Biochemist: The target is the HTH crp-type domain of the anaerobic regulatory protein from Aggregatibacter actinomycetemcomitans: MNAEERLAAFIYNLSQRYSARGFSAREFRLTMTRGDIGNYLGLTVETISRLLGRFQKLGVLSVQGKYITINNMA

The starting antibody Fv, with heavy (HC) and light (LC) chains each numbered sequentially, is: VH: EVQLVESGGGLVQPGGSLRLSCAASGFTLGDLDMNWVRQAPGKGLEWVGEIEPKLQSGTTHYAESVKGRFTISRDDSKNSLYLQMNSLKTEDTAVYYCARGGPPLPRGGGGTEEDVPWGQGTTVTVSS VL: DIVMTQTPLSLSVTPGQPASISCKSSQSLYIASGRNPLNWVLQKPGQSPQRLIYEASNRLSGVPDRFSGSGSGTDFTLKISRVEAEDVGVYYCMQTFTYPTFGQGTKLEIK

Co-folded model of the target and the binder:
Amino acid sequence: MNAEERLAAFIYNLSQRYSARGFSAREFRLTMTRGDIGNYLGLTVETISRLLGRFQKLGVLSVQGKYITINNMA
Amino acid sequence: EVQLVESGGGLVQPGGSLRLSCAASGFTLGDLDMNWVRQAPGKGLEWVGEIEPKLQSGTTHYAESVKGRFTISRDDSKNSLYLQMNSLKTEDTAVYYCARGGPPLPRGGGGTEEDVPWGQGTTVTVSS
Amino acid sequence: DIVMTQTPLSLSVTPGQPASISCKSSQSLYIASGRNPLNWVLQKPGQSPQRLIYEASNRLSGVPDRFSGSGSGTDFTLKISRVEAEDVGVYYCMQTFTYPTFGQGTKLEIK
Repeated sequence: MNAEERLAAFIYNLSQRYSARGFSAREFRLTMTRGDIGNYLGLTVETISRLLGRFQKLGVLSVQGKYITINNMA
Repeated sequence: EVQLVESGGGLVQPGGSLRLSCAASGFTLGDLDMNWVRQAPGKGLEWVGEIEPKLQSGTTHYAESVKGRFTISRDDSKNSLYLQMNSLKTEDTAVYYCARGGPPLPRGGGGTEEDVPWGQGTTVTVSS
Repeated sequence: DIVMTQTPLSLSVTPGQPASISCKSSQSLYIASGRNPLNWVLQKPGQSPQRLIYEASNRLSGVPDRFSGSGSGTDFTLKISRVEAEDVGVYYCMQTFTYPTFGQGTKLEIK
């Protein structure tokens, strides 16, 4: 998988794990820093930031403070 | 019932150390970002630090006033949170609380929510 | 990082009269779903803090309906329609948009 696919899969997996615990699959607290996510995925913080920026520009998700909102991601 | 119970406070001299504990019941502590918050005598509430959920790396972050001196940890098998305080100063004198850093807990079936109430706190006095 | 500013810092109210407390944040707390993670917390004399309101306007179970919260973005208000003796204490606004930060507190007294 390329970097974009790995980040999307990570977000989707986290969403599903929170849903299984009774939290919303479409809006939850994402407390990991971009550096933390990069370390987990083997990507630089710059790559994580660029990809999240692209996802937000496309309207797929929003990140505000410690909250992530997923807008009907397929 | 959902509950947080702090313990481990006491009287200590400047430069000393203490370890505070926070036992959680009625919910899984590792599922949530959790915080230590303190209140100096006659003063307001002050954030001390946080630990991220187990699902999200479990990284810790601290207020600048305590960075390098305080360490937060979690023991998932005991459903407990800890605050190790080293190189204590008189300005660290406060009641210490552990606290949920977000919205009330979701409860299954019916869409009800349940708060994680603050515990009674544990008092730390740093005095010579 | 997010500074919360409360006004007034002290309030003396005749029983049965309304009270209003303002809280302003140094940055917007608005999230895309329309929610604002702003909380109101009461600390009664000699007690631990207790949350009254979450997400700006939602009362927790057991909180009397004379308490109401409103606001969005950076400006938030807690109103008590008729103050009772049991409402005495210090009221804090607390944001949970990031890690919690608190207003300075508003001490409510009965005169």

Structural biologist: Every structure and change in binding here is predicted, not measured.

Biochemist: With the start as our reference, might HC D33G and E52H plus LC T98W be expected to bind more poorly?

Structural biologist: Yes, far poorer binding is expected. In CDR-H1, Gly33 loses the aspartate's salt bridge to target Arg29 and its contact with target Thr31. HC Glu50 switches from target Lys66 to Arg29. HC His52 still lies against target Thr31 and Met32, and LC Trp98 gains contacts with target Arg29, Gly65 and Lys66, apparently without compensating.

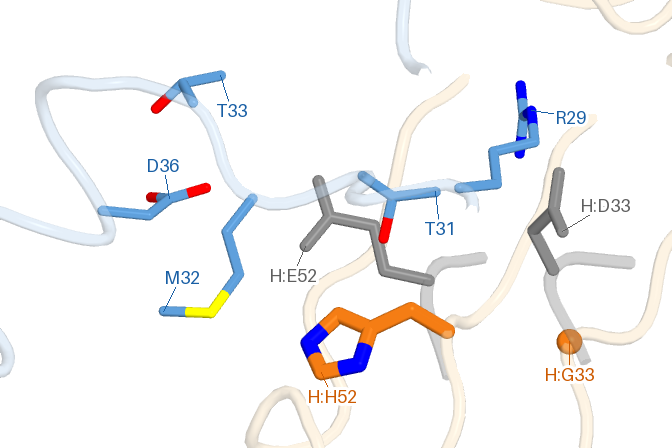
HC E52H and D33G near target Arg29, Thr31 and Met32, with old side chains gray, new ones orange and target residues blue. Only one of the repeated predictions is pictured each time, with dashes for its possible hydrogen bonds; only those that persist from model to model count as bonds in the text.

Biochemist: Is HC D33E with LC T96E a gain, a loss or neutral for binding?

Structural biologist: A predicted loss. The longer HC Glu33 reaches target Lys66 as well as Arg29, and LC Glu96 keeps its backbone hydrogen bond to that arginine. However, HC Pro53 leaves target Thr31 and HC Leu55 leaves target Arg21, which may outweigh the added contacts.

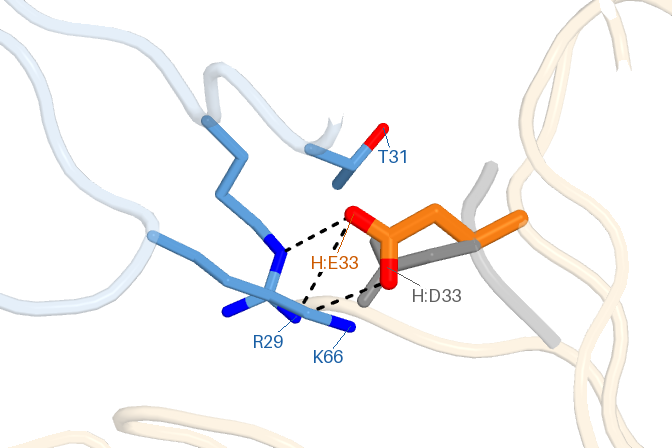
HC D33E with target Arg29, Thr31 and Lys66.

Biochemist: Classify HC D33E with LC Y30L and T96E as affinity-enhancing, affinity-reducing or neutral.

Structural biologist: Affinity-reducing, as modelled. Both glutamates form salt bridges to target Arg29, and LC Leu30 retains the backbone bond to target Gln64. But HC residues 33 and 53 no longer rest on target Thr31, so extra charge pairs seem insufficient.

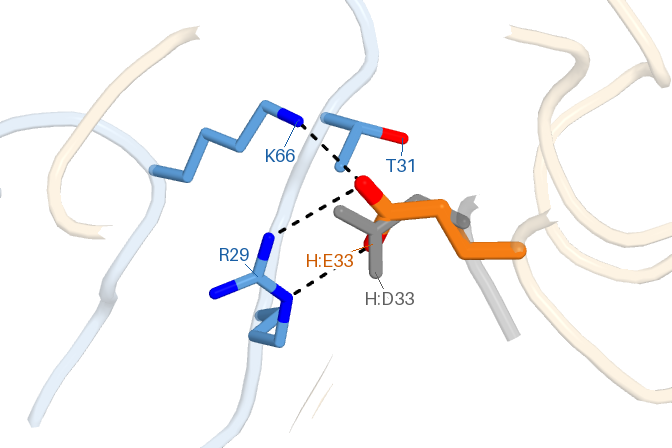
HC D33E in this variant, beside target Arg29, Thr31 and Lys66.

Biochemist: Might LC F97L alone weaken binding?

Structural biologist: No; predicted binding is similar, and the reference stays. Like phenylalanine, this CDR-L3 leucine covers target Gln64 and Gly65 and bonds backbone to backbone with target Lys66. The aromatic ring appears dispensable.

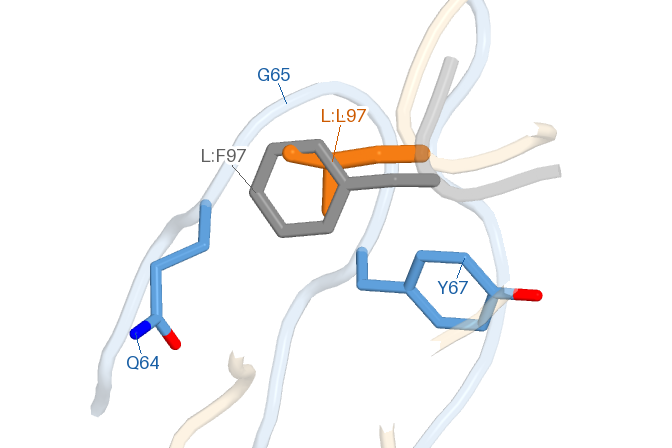
LC F97L with target Gln64, Gly65 and Tyr67.

Biochemist: How would you label HC P53Y with T59W?

Structural biologist: A large predicted loss. In CDR-H2, Pro53 originally sits against target Thr31, while HC Thr59 grazes target Asp36. Two bulky aromatics may not fit, but their placement is too uncertain for contacts to explain the result.

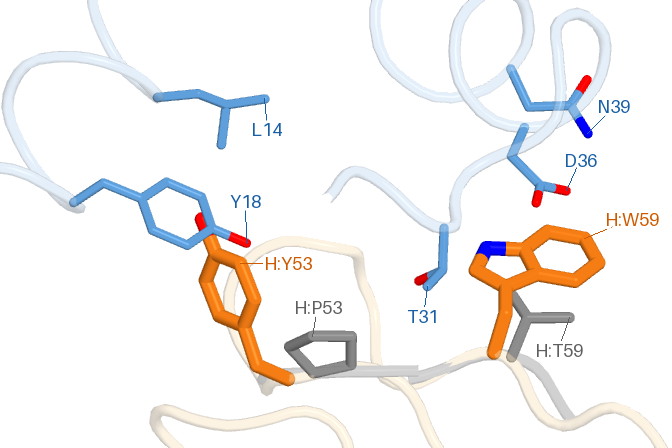
HC P53Y and T59W with target Tyr18, Thr31 and Asp36.

Biochemist: How do LC P37W and F97Y together affect affinity?

Structural biologist: They are predicted to reduce it. LC Trp37 keeps proline's contact with target Tyr67, and LC Tyr97 adds a hydrogen bond to the backbone of target Gly65. LC Ile31 loses its hold on target Tyr67, perhaps crowded out by the tryptophan.

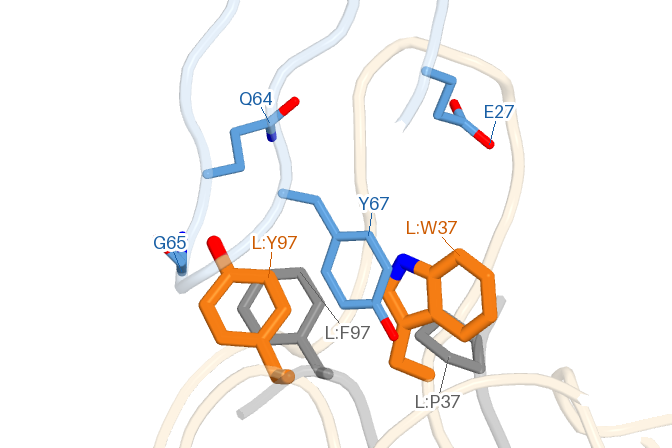
LC F97Y and P37W with target Gln64, Gly65 and Tyr67.

Biochemist: Would you expect poorer binding from HC L105P with LC A32T?

Structural biologist: No; it is expected to bind better, and becomes the reference. In CDR-H3, Leu105 has no lasting contact, whereas Pro105 makes a backbone hydrogen bond with target Ser24 and nestles against target Glu27, Phe28 and Tyr67. Nearby, HC Gly102 engages target Arg29 and HC Pro104 meets target Tyr18. Proline may favor a suitable loop shape, though LC Thr32, which keeps the backbone bond to target Gln64, could contribute.

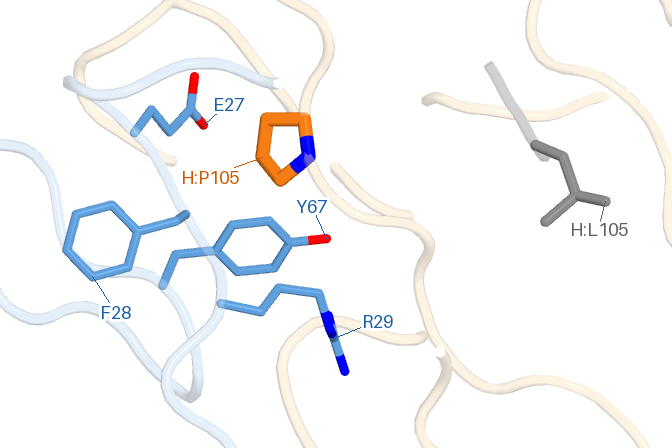
HC L105P, with the old binder laid onto the new pose, near target Glu27, Phe28 and Tyr67.

Biochemist: Gain, loss or neutral for HC D33E, L55M and G102P?

Structural biologist: A predicted gain, so all three enter the reference. Flexible HC Met55 trades target Arg21 for Leu14 and Tyr18 along the same helix, and adds a backbone bond to target Arg17. HC Pro102 presses against target Arg29, replacing glycine's backbone bond. HC Glu33 preserves the bridges to target Arg29 and Lys66 that aspartate makes in this background. Better nonpolar packing is plausible, but no single mutation can take the credit.

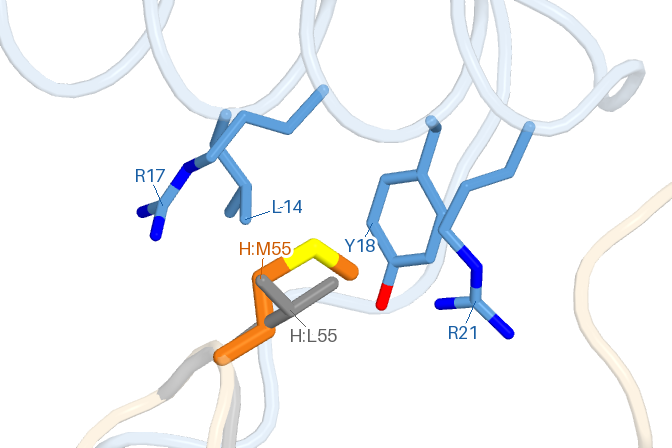
HC L55M with target Leu14, Arg17, Tyr18 and Arg21.

Biochemist: Classify HC P105V with LC R35T.

Structural biologist: Affinity-reducing, by prediction. HC Val105 keeps the bond to target Ser24 but loses target Phe28. LC Thr35 offers target Glu27 a hydrogen bond in place of arginine's salt bridge, and no longer reaches target Tyr67. The bridges from HC Asp31 to target Arg21 and HC Glu33 to target Lys66 also disappear.

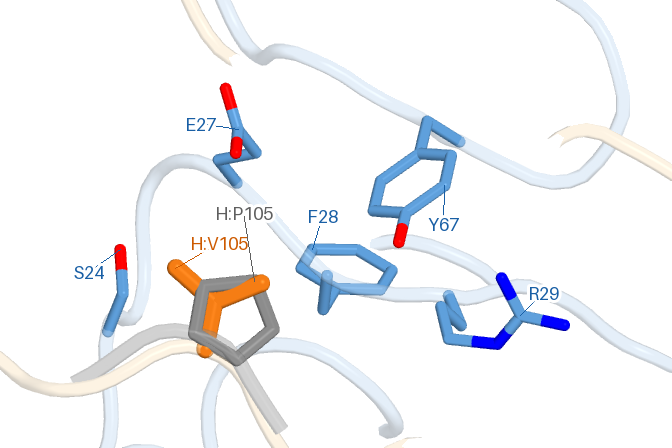
HC P105V with target Ser24, Glu27 and Phe28.

Biochemist: Might LC Y30L with I31L bind more poorly?

Structural biologist: No; similar binding is expected, and neither is kept. In CDR-L1, position 30 bonds to target Gln64 through its backbone, which leucine also supplies. LC Leu31 covers target Gln64 and Tyr67 much as isoleucine does.

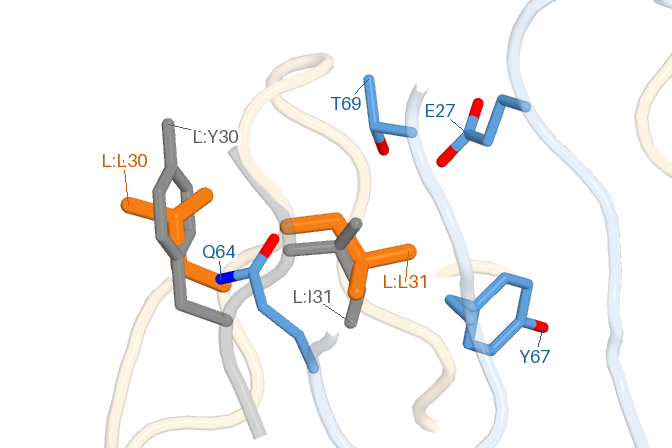
LC I31L and Y30L with target Gln64, Tyr67 and Thr69.

Biochemist: What label fits HC P104A with LC T96V?

Structural biologist: Neutral in the predictions, leaving the reference unchanged. HC Ala104 still touches target Tyr18 and Phe23. LC Val96 retains the backbone bond to target Arg29, so threonine's hydroxyl seems unnecessary.

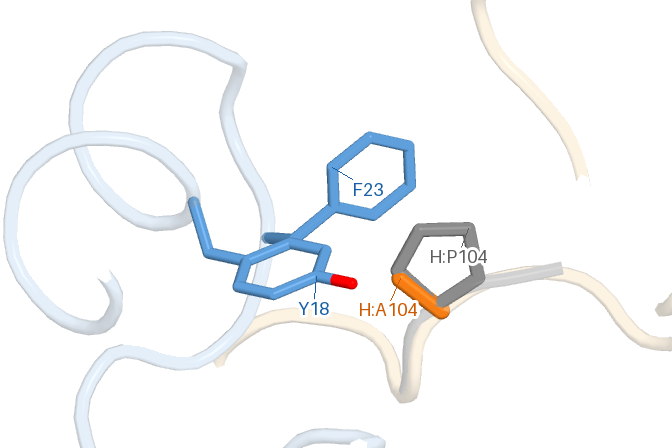
HC P104A with target Tyr18 and Phe23.

Biochemist: Do HC P53H and M55V enhance affinity, reduce it or neither?

Structural biologist: Computed affinity falls. HC His53 meets target Tyr18, where proline only brushes target Thr31. The shorter HC Val55 picks up target Arg21 but loses Leu14, and HC Glu33 lets go of target Thr31 and Lys66. Either mutation could be responsible.

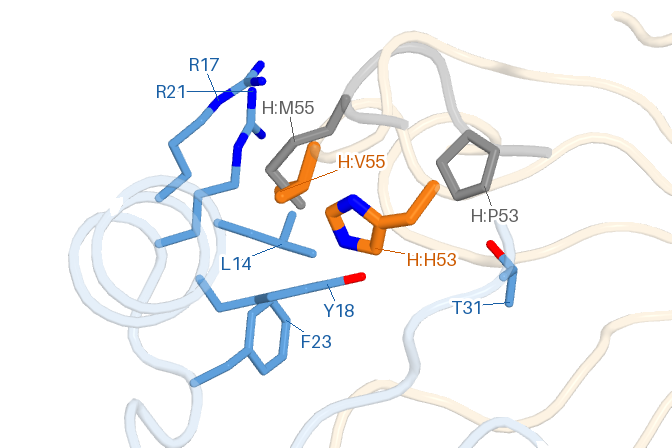
HC M55V and P53H with target Leu14, Arg17, Tyr18 and Arg21.

Biochemist: Should HC E33H and E52N with LC I31H weaken binding?

Structural biologist: No; modelled binding is similar, and the reference stands. HC His33 gives up both salt bridges but lies against target Arg29 and hydrogen-bonds to target Thr31. HC Asn52 also bonds to that threonine, losing target Met32 but removing a negative charge near target Asp36. LC His31 exchanges contact with target Gln64 for a bond to Glu27. Less repulsion and new hydrogen bonds may offset the lost bridges.

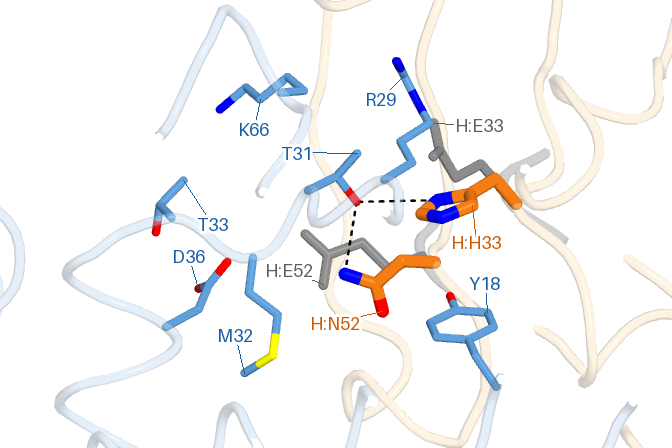
HC E33H and E52N with target Arg29, Thr31, Asp36 and Lys66.

Biochemist: Label HC P105I with LC T32A and Y99P.

Structural biologist: Neutral, as computed, so none is carried forward. HC Ile105 holds target Ser24, Glu27 and Phe28 and adds Tyr67, suggesting proline is not the only fit. LC Ala32 loses a side-chain bond to target Gln64 but keeps the backbone one, and LC Pro99 contacts target Lys66 as tyrosine does.

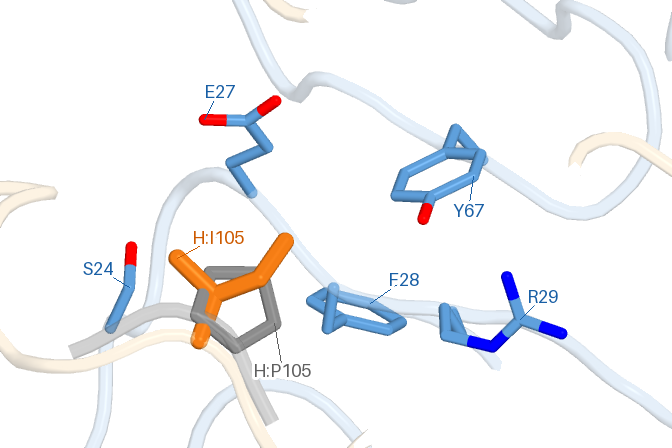
HC P105I with target Ser24, Glu27, Phe28 and Tyr67.

Biochemist: How would you classify HC E52M with P105A?

Structural biologist: Strongly affinity-reducing, by prediction. HC Ala105 retains the bond to target Ser24 but seems too small to cover target Glu27 and Phe28. HC Met52 sheds the charge and keeps target Thr31 while losing Met32. HC Asp31 and Glu33 also lose their respective bridges to target Arg21 and Lys66.

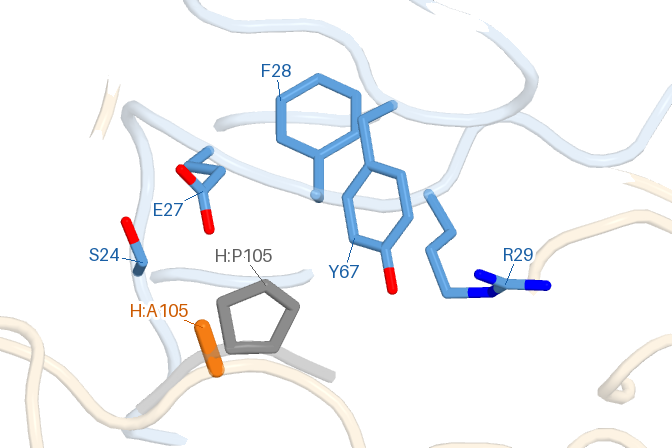
HC P105A with target Ser24, Glu27 and Phe28.

Biochemist: Might HC E52V be expected to bind more poorly?

Structural biologist: No; better binding is predicted, and it becomes the reference. Valine stays against target Thr31, giving up glutamate's packing and hydrogen bond with target Met32. The likely benefit is relief from repulsion by target Asp36. Histidine, asparagine and methionine remove that charge too, but their shapes or accompanying mutations may mask any advantage.

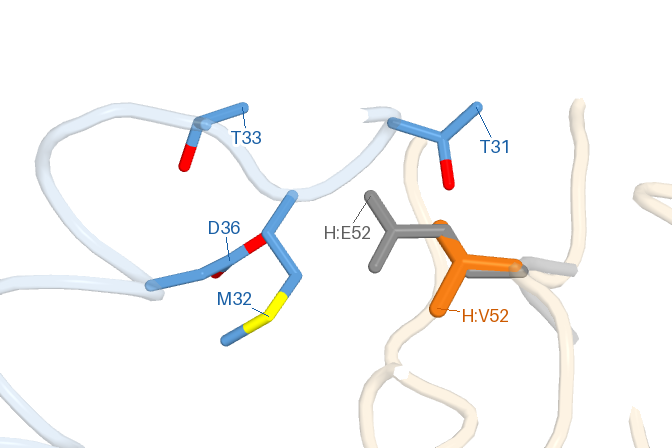
HC E52V with target Thr31, Met32 and Asp36.

Biochemist: Is HC D31V with P102W and P104A a gain, a loss or neutral?

Structural biologist: A large predicted loss. HC Val31 touches target Arg21 but cannot pair with its charge, and bulky HC Trp102 only skims target Arg29, where proline sits closely. HC Ala104 gains target Phe28 as HC Pro105 loses it. That alanine is tolerated in another variant, so suspicion falls on the other two mutations.

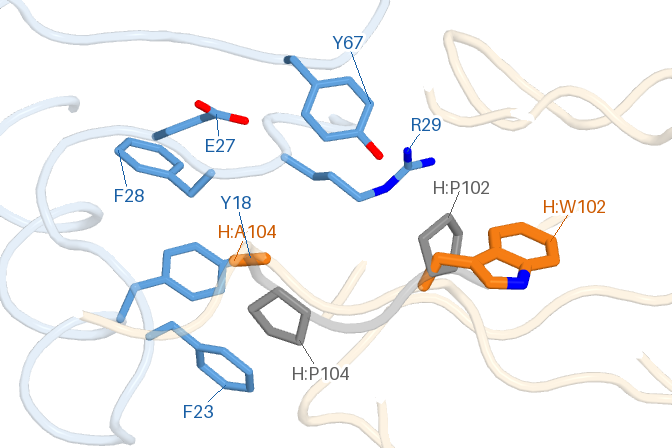
HC P104A and P102W with target Tyr18, Phe23, Phe28 and Arg29.

Biochemist: Which design comes out best overall?

Structural biologist: The one carrying HC D33E, E52V, L55M, G102P and L105P with LC A32T, predicted to bind far better than the start, with a confidently modelled interface: VH: EVQLVESGGGLVQPGGSLRLSCAASGFTLGDLEMNWVRQAPGKGLEWVGEIVPKMQSGTTHYAESVKGRFTISRDDSKNSLYLQMNSLKTEDTAVYYCARGPPPPPRGGGGTEEDVPWGQGTTVTVSS VL: DIVMTQTPLSLSVTPGQPASISCKSSQSLYITSGRNPLNWVLQKPGQSPQRLIYEASNRLSGVPDRFSGSGSGTDFTLKISRVEAEDVGVYYCMQTFTYPTFGQGTKLEIK

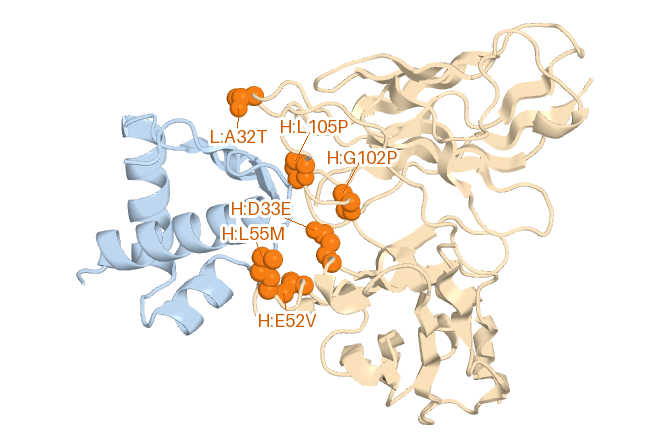
The final complex, with the target pale blue, the binder pale orange and side chains that differ from the start as orange spheres.

Biochemist: What does this target want from a binder?

Structural biologist: The predictions favor acids at HC 31, 33 and 50, facing target Arg21, Arg29 and Lys66, although HC His33 is tolerated in one combination. They also favor LC Arg35 opposite target Glu27. At HC 52, near target Asp36, they prefer small, uncharged valine, the only improvement isolated to one mutation.

For packing, they favor methionine at HC 55 against target Leu14 and Tyr18, proline at HC 102 against target Arg29, and proline or isoleucine at HC 105 reaching target Phe28. HC Gln56 supplies hydrogen bonds around target Thr31, while LC 30, 32, 96 and 97 bond through their backbones and accept some substitution.

They disfavor variants that strip the side chain from HC 33, remove the acid at HC 31, shrink HC 105 to alanine, or put bulky rings at HC 53, 59 or 102 or LC 37, though each of those warnings rests on combined mutations.